# Mutating a nanobody against a bacterial cytotoxin

The target is a bacterial cytotoxin: MKYPGYKLRLPDDLAELIRTMHPDLKKKVKTSLQTILSDPNTGKSLRNELAGLYSFRVSRFRVIYRIASSKQIEIVAIGPRERIYEETYRLLKKELKQY

The starting nanobody, numbered sequentially rather than by an antibody scheme: EVQLVESGGGLVQPGGSLRLSCAASGRIVDIESDAWYRQAPGKGRELVAGINFNGITEYADSVKGRFTISRDNAKNTLYLQMNSLRPEDTAVYYCVARAWTRSPDNPKYKELEDYWGQGTLVTVSS

Backbone model:
Amino acid sequence: MKYPGYKLRLPDDLAELIRTMHPDLKKKVKTSLQTILSDPNTGKSLRNELAGLYSFRVSRFRVIYRIASSKQIEIVAIGPRERIYEETYRLLKKELKQY
Amino acid sequence: EVQLVESGGGLVQPGGSLRLSCAASGRIVDIESDAWYRQAPGKGRELVAGINFNGITEYADSVKGRFTISRDNAKNTLYLQMNSLRPEDTAVYYCVARAWTRSPDNPKYKELEDYWGQGTLVTVSS
Repeated sequence: MKYPGYKLRLPDDLAELIRTMHPDLKKKVKTSLQTILSDPNTGKSLRNELAGLYSFRVSRFRVIYRIASSKQIEIVAIGPRERIYEETYRLLKKELKQY
Repeated sequence: EVQLVESGGGLVQPGGSLRLSCAASGRIVDIESDAWYRQAPGKGRELVAGINFNGITEYADSVKGRFTISRDNAKNTLYLQMNSLRPEDTAVYYCVARAWTRSPDNPKYKELEDYWGQGTLVTVSS
């Protein structure tokens, strides 16, 4: 397709998390990053305190990302559905304190 | 900076063969997948063949049995062997790599994106 290319940014901490996953999950998570790169709007747009972020389902896991200005996708968090939204909220609060 | 350079295109008669090469250069951490695309005059760009990091391949129906994609990991070079060429294979052929690189602005990040070559022309004509 003729869409401008996006660039997906992955923190080393999350790269290490992926590296240590069970092979079946690791493959699915790596595939999800490629899907997100190819179509950033495919994830579910989050609301309320998490507004501005997207969630992509990978089995019981979620990949949380934001679409930053100028064709950049930032992977924010990866983890089990049960904890990921609370953990993401804590990360966002931490970012705000650093301003 | 990552660069992909195709070579091996040219003019060939129907039934002939060509081998395309795509050399990747630059600071690549890892390659997730490679592919060949082509664009014929007046048509859109279409996938010809792909290969992922596990070596699993896919082909467009129109080239199955005639084209073979392969990769030399030691040389970071992607190949397309094209046999039994037909006039409808006439197109500009592009190599594509989806690759991880280290962020130049922040070394704690890896970045994944698609890199495209400039293309090489293949003409199949009597």

All structures and binding effects described here are predicted by computer, not measured in a lab.

## Y109T and K110V

What happens when two neighbors in the binder's CDR3 loop become smaller, branched residues?

Prediction: The Y109T/K110V mutant ranks about level with the start, which remains the best design so far. Binder Tyr109 lies against target Arg9, Leu10 and Pro11, while threonine reaches only Arg9. Val110 keeps the backbone hydrogen bond to target Leu10 and adds packing there, and the binder gains contacts with target Met1 and Tyr3. The gains may offset the losses.

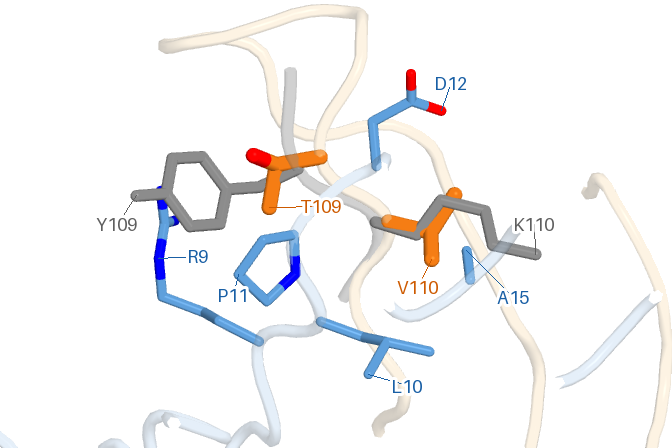
Y109T and K110V beside target Arg9, Leu10 and Pro11, with old side chains in gray, new ones in orange and target residues in blue. Dashes in these pictures mark polar contacts in a single prediction; the text counts only contacts that most of the models share.

## E32D and L112G

How does the binder respond to a shorter acid in CDR1 and a glycine in CDR3?

Prediction: E32D with L112G ranks far lower than the start. Originally, binder Glu32 hydrogen-bonds to target Gln34, while Leu112 pairs with the backbone of target Leu8 and touches Leu37. The mutant cannot be placed reliably. Aspartate may fall short of its partner, and glycine may loosen the loop as well as remove packing.

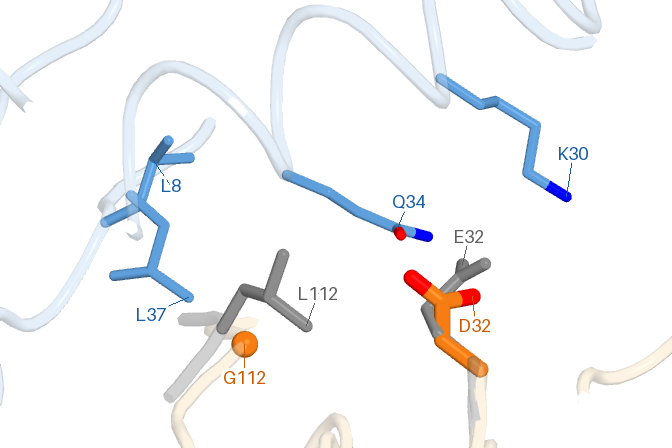
E32D and L112G overlaid on the earlier pose, near target Leu8, Gln34 and Leu37.

## R98H and W100R

What if histidine takes position 98 and arginine takes position 100?

Prediction: R98H plus W100R ranks far below the start. Binder Arg98 normally hydrogen-bonds to target Ser38 and the Gln34 backbone, and Trp100 rests on target Leu8, Leu10 and Leu33. No dependable pose emerges for the mutant. A charge probably suits that leucine patch poorly, though the shorter histidine could also contribute.

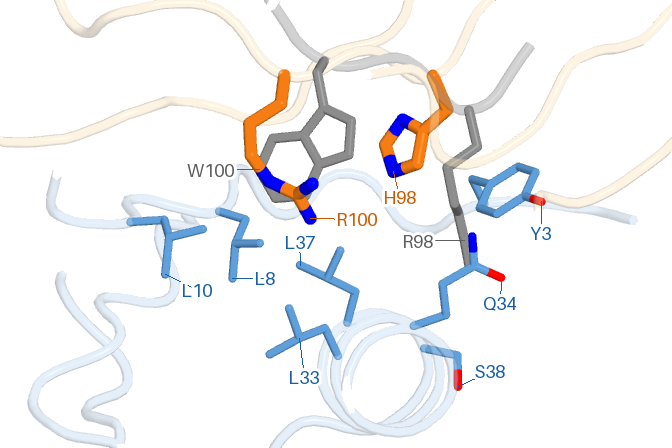
R98H and W100R with target Leu8, Leu10, Leu33, Gln34 and Ser38.

## S103N and L112Y

Do larger side chains at 103 and 112 make a difference?

Prediction: S103N and L112Y leave the ranking essentially unchanged, and neither is kept. Binder Ser103 hydrogen-bonds to target Arg9, whereas asparagine finds no lasting partner. Tyr112 preserves the backbone bond and extends its packing from target Leu37 to Leu8 and Leu33. Along with new contacts at target Met1 and Tyr3, this may compensate.

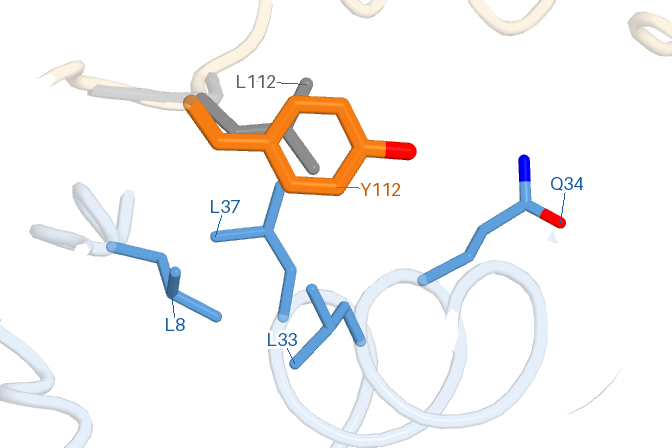
L112Y among target Leu8, Leu33, Gln34 and Leu37.

## R98Y and L112T

What comes of pairing tyrosine at 98 with threonine at 112?

Prediction: The R98Y/L112T mutant ranks lower than the start. Binder Tyr98 still touches target Leu37 but trades the bonds to Gln34 and Ser38 for one to the Tyr6 backbone. Thr112 gives up target Leu37 for more contact with Leu8. The pose shifts, separating binder Trp100 from target Leu33 and binder Glu111 from target Lys7. New packing on target Met1 and Lys30 apparently cannot make up for this.

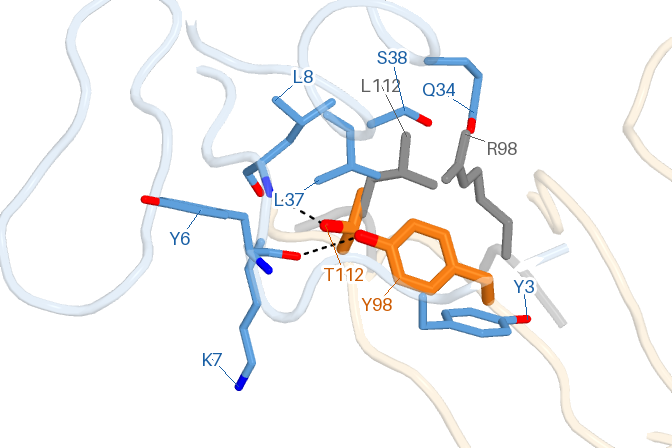
R98Y and L112T near target Tyr6, Leu8, Gln34, Leu37 and Ser38.

## R102K and D114K

How does lysine fare in place of an arginine and an aspartate?

Prediction: Together, R102K and D114K rank far lower than the start. Binder Arg102 originally forms a salt bridge with target Asp12, while Asp114 only grazes target Leu37. The mutant's placement is uncertain. Lysine lacks arginine's broad hydrogen-bonding tip, and reversing the charge at 114 may be unfavorable against a target rich in basic residues.

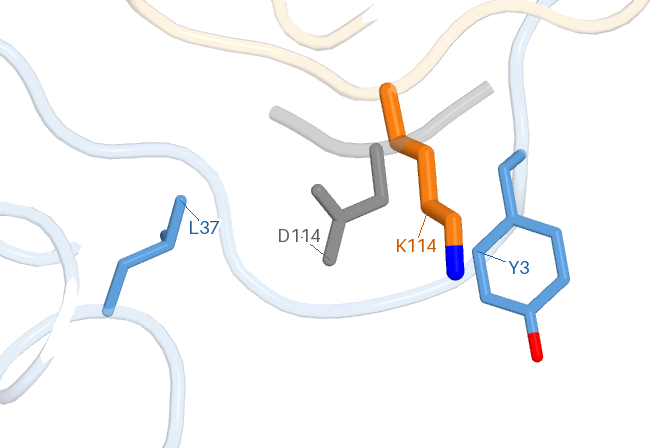
D114K beside target Tyr3 and Leu37.

## R102E and L112P

What follows from a charge reversal at 102 and a proline at 112?

Prediction: R102E with L112P falls far below the start. There is no trustworthy pose, but chemistry suggests problems at both sites. Binder Glu102 would face the like-charged target Asp12, and proline lacks the amide hydrogen that Leu112 can offer in backbone pairing with target Leu8.

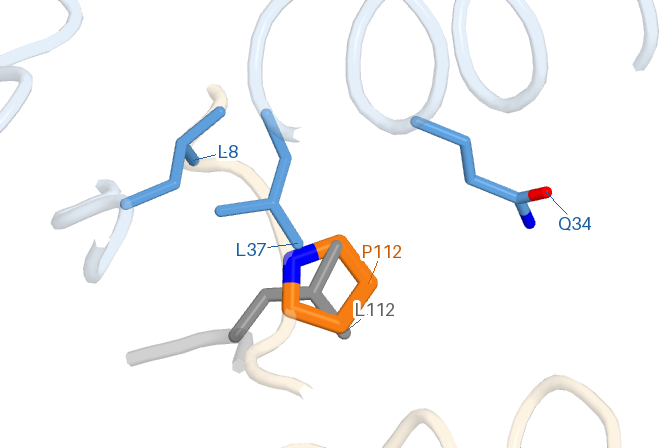
L112P superimposed on the earlier pose, with target Leu8, Gln34 and Leu37.

## E111D and L112Q

What does a shorter acid at 111 do alongside a polar residue at 112?

Prediction: E111D plus L112Q roughly ties with the start, which stays in place. Binder Glu111 forms salt bridges with target Lys7 and Arg9, and aspartate keeps only the latter. Gln112 retains the backbone pairing and lies against target Lys7 and Leu8. In the shifted pose, binder Arg98 leaves the target helix and makes a backbone hydrogen bond to Tyr3, so the rearranged contacts seem to balance out.

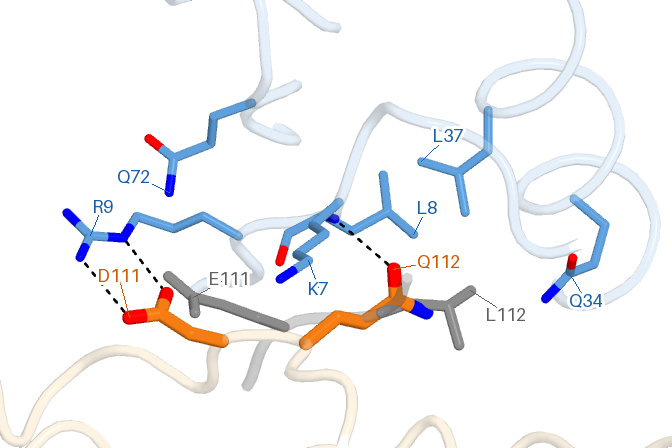
E111D and L112Q near target Lys7, Leu8 and Arg9.

## R102Y and E111R

What if position 102 turns aromatic and position 111 turns positive?

Prediction: The R102Y/E111R mutant ranks much lower than the start. Both original residues make salt bridges, and without them the binder has no well-defined position. Tyrosine cannot match the charge of target Asp12, and binder Arg111 would probably repel target Lys7 and Arg9.

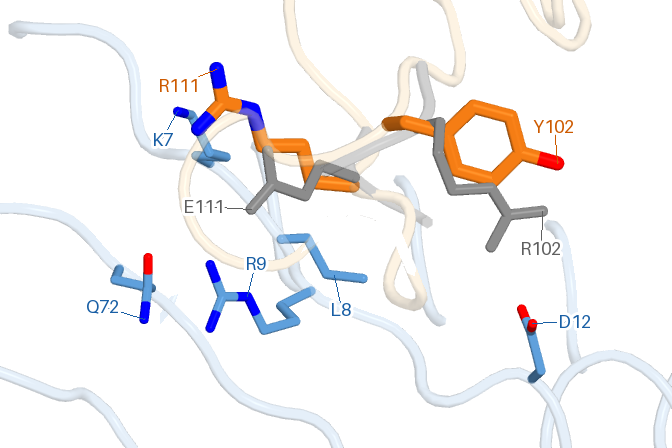
R102Y and E111R laid over the earlier pose, beside target Lys7, Arg9 and Asp12.

## E111Q and L112D

Does it matter if the negative charge moves one position along?

Prediction: E111Q and L112D send the ranking far below the start. The mutant's pose is unresolved, so any explanation is tentative. Neutral Gln111 cannot form salt bridges with target Lys7 and Arg9, and Asp112 would bring a charge to where leucine meets the nonpolar target Leu37.

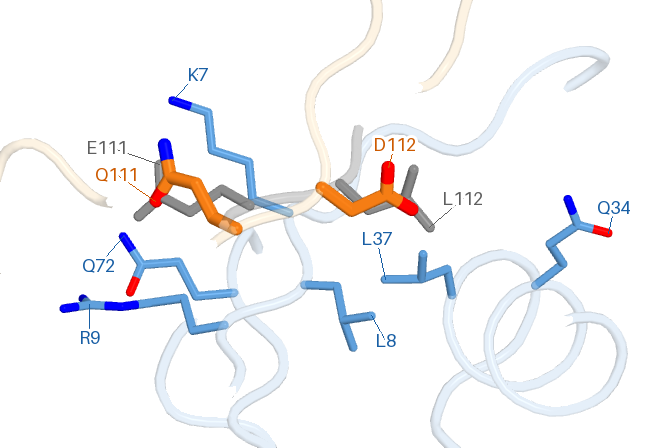
E111Q and L112D with target Lys7, Leu8, Arg9 and Leu37.

## S103G and D114R

How do glycine at 103 and arginine at 114 affect the design?

Prediction: S103G with D114R ranks far lower than the start. Glycine removes the hydroxyl that bonds to target Arg9, and no reliable pose results. Since the S103N mutant loses that bond without dropping, added flexibility or the charge reversal at binder position 114 seems a likelier cause.

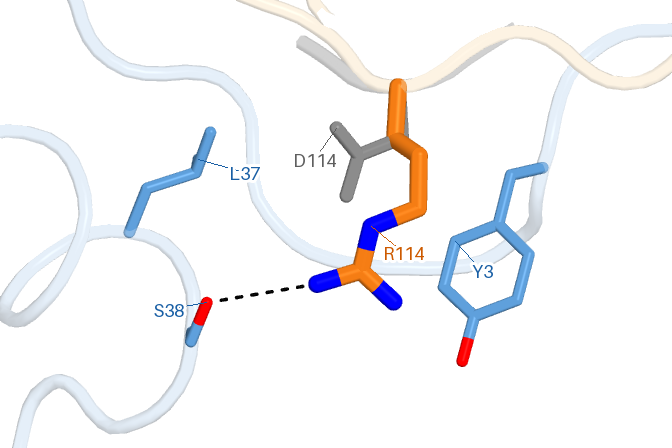
D114R near target Tyr3, Leu37 and Ser38.

## S103P and Y109T

What happens when threonine at 109 is paired with proline at 103?

Prediction: The S103P/Y109T mutant ranks higher than the start and becomes the best design so far. Binder Pro103 packs against target Arg9 instead of hydrogen-bonding to it, and Thr109 exchanges tyrosine's broad packing for a hydrogen bond to the target Leu10 backbone. Binder Asp105 gains a salt bridge with target Arg9 and Trp116 meets target Tyr3, although Glu111 loses its bridge to target Lys7.

Proline may steady the loop in a useful shape. Y109T also appears in a mutant that ties with the start, but its partner differs there, so neither mutation earns sole credit.

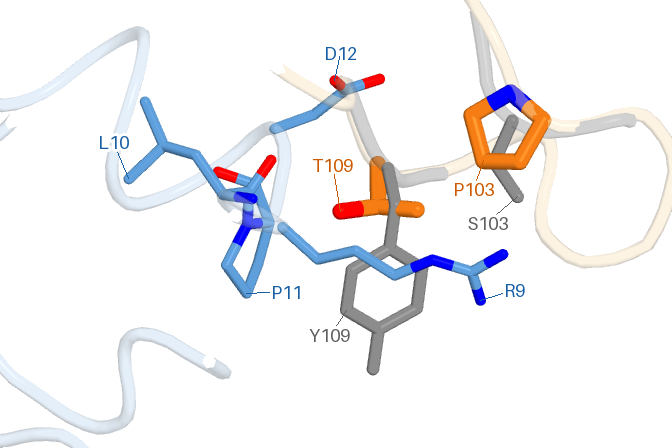
S103P and Y109T beside target Arg9, Leu10 and Pro11.

## F53M and D105E

With S103P and Y109T carried forward, what do methionine at 53 and a longer acid at 105 do?

Prediction: F53M plus D105E ranks lower than the best design so far. Binder residue 53 skims target Lys30 either way, and Glu105 keeps the salt bridge to target Arg9. Nearby, Pro103 loses its packing and Thr109 swaps its hydrogen bond for packing, while Glu111 regains its bridge to target Lys7. The longer acid may nudge the loop, but these mixed changes do not clearly explain the drop.

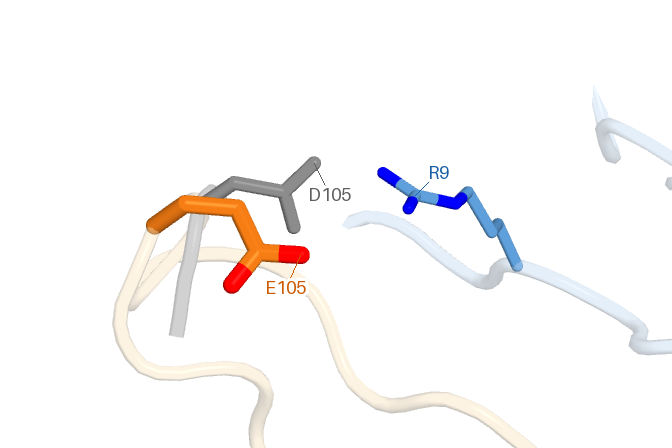
D105E next to target Arg9.

## K110L and E113Y

What if two charged CDR3 residues become leucine and tyrosine?

Prediction: K110L with E113Y ranks far higher than the best design so far and takes its place. Binder Glu113 touches only target Lys7, whereas tyrosine spreads across Gly5, Tyr6 and Lys7. Leu110 keeps the same backbone bond to target Leu10. The ring's wider coverage is a plausible explanation, though removing a positive charge at 110 may help too.

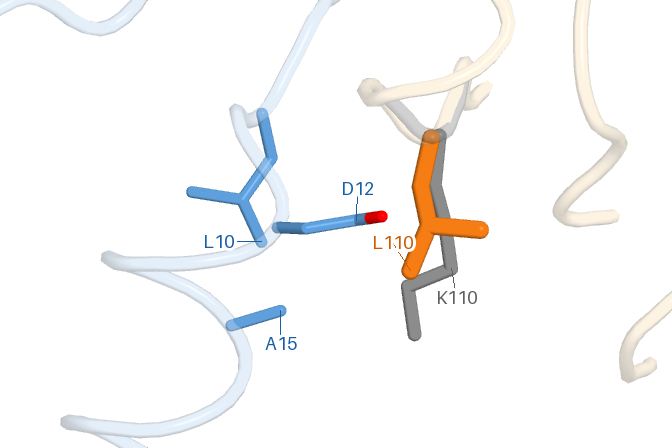
K110L with target Leu10, Asp12 and Ala15.

## E58D and R98H

On this updated design, how do shorter side chains at 58 and 98 fare?

Prediction: The ranking is lower with E58D and R98H. Binder Glu58 has only a glancing contact with target Lys2, and aspartate has no steady one. His98 bonds to target Gln34 and touches Tyr3, but gives up arginine's contacts with Leu37 and Ser38. Binder Tyr37 and Val96 also lose target Tyr3, and Trp100 loses target Leu33, suggesting that arginine's reach helps seat this region.

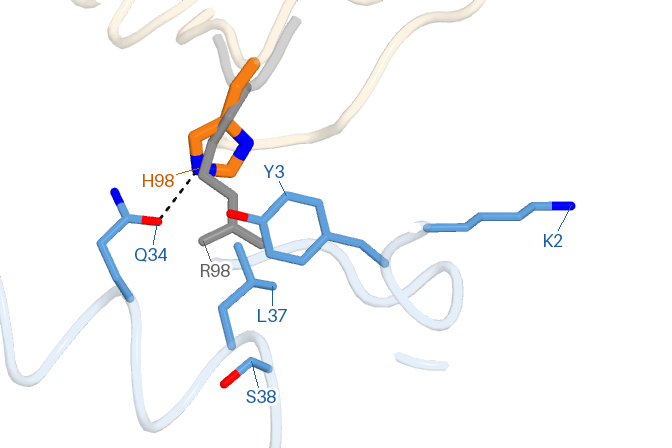
R98H among target Tyr3, Gln34, Leu37 and Ser38.

## R102Y and L112Y

What is the effect of tyrosine at both 102 and 112?

Prediction: R102Y plus L112Y lands far below the best design so far. The mutant has no convincing pose. Tyr112 is tolerated in an earlier mutant, so suspicion falls on losing binder Arg102's salt bridge to target Asp12, although the surrounding sequence now differs.

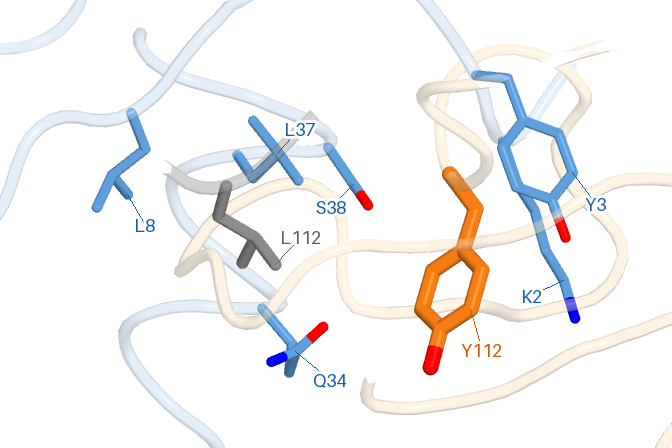
L112Y placed on the earlier pose, near target Leu8, Gln34 and Leu37.

## R102G and K108N

What happens when both 102 and 108 lose their positive charge?

Prediction: The R102G/K108N mutant ranks far lower than the best design so far. Binder Asn108 preserves lysine's backbone bond to target Asp12, but Gly102 makes no lasting contact. The missing salt bridge to Asp12 is the likely cost, despite a new one between binder Glu32 and target Lys30.

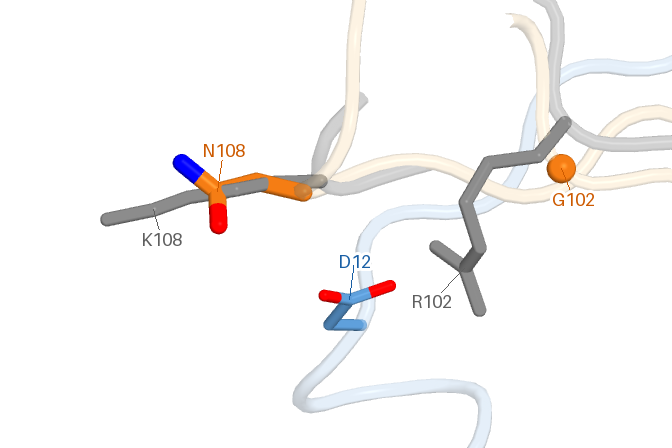
R102G and K108N beside target Asp12.

## R102Y and Y113N

How does tyrosine at 102 combine with asparagine at 113?

Prediction: R102Y with Y113N ranks much lower than the best design so far. Binder Tyr102 merely brushes target Asp12, and Asn113 keeps target Lys7 but loses Gly5 and Tyr6. Both losses probably matter, even though binder Glu32 again gains a salt bridge with target Lys30.

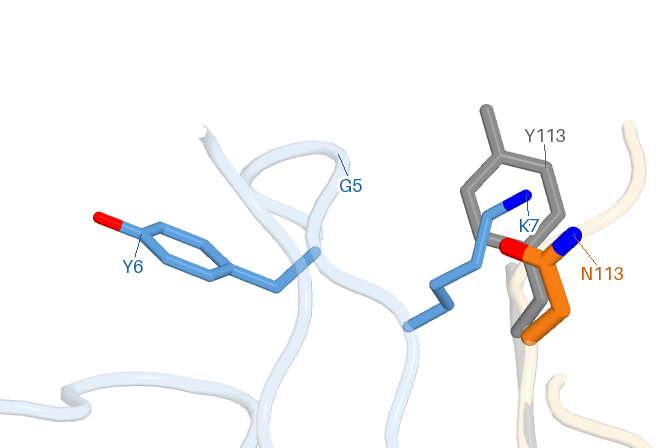
Y113N alongside target Gly5, Tyr6 and Lys7.

## The final design: S103P, Y109T, K110L and E113Y

The best design overall carries these four CDR3 mutations and ranks far higher than the start, with a confidently predicted interface.

Its sequence: EVQLVESGGGLVQPGGSLRLSCAASGRIVDIESDAWYRQAPGKGRELVAGINFNGITEYADSVKGRFTISRDNAKNTLYLQMNSLRPEDTAVYYCVARAWTRPPDNPKTLELYDYWGQGTLVTVSS

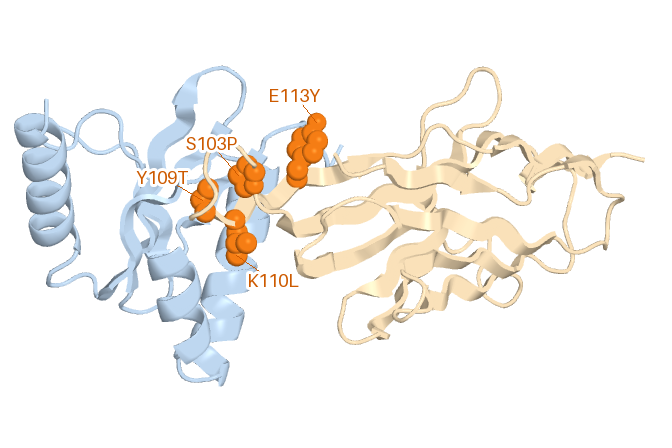
The whole final complex, with the target in pale blue, the binder in pale orange and side chains that differ from the start as orange spheres.

## What this target wants from a binder

The predictions favor a CDR3 that runs along the target's strand, with binder positions 108, 110 and 112 making backbone hydrogen bonds to target Asp12, Leu10 and Leu8. These bonds survive several side-chain swaps. The best design has leucine at 110 and 112, while Trp100 covers the target's leucine patch.

Around that pairing, the favored charges complement the target: Arg102 for target Asp12, and acids at 105 and 111 for target Arg9. Every mutant that replaces Arg102 ranks far lower, though each carries a second mutation. The predictions also favor Arg98 reaching target Gln34 and Ser38, Pro103 together with Thr109, and, alongside Leu110, a tyrosine at 113 lying across target Gly5 to Lys7.

Judging from paired mutations, the binder changes to avoid are replacing either of those arginines, putting a positive charge at 100, 111 or 114, and placing glycine, proline or aspartate at 112.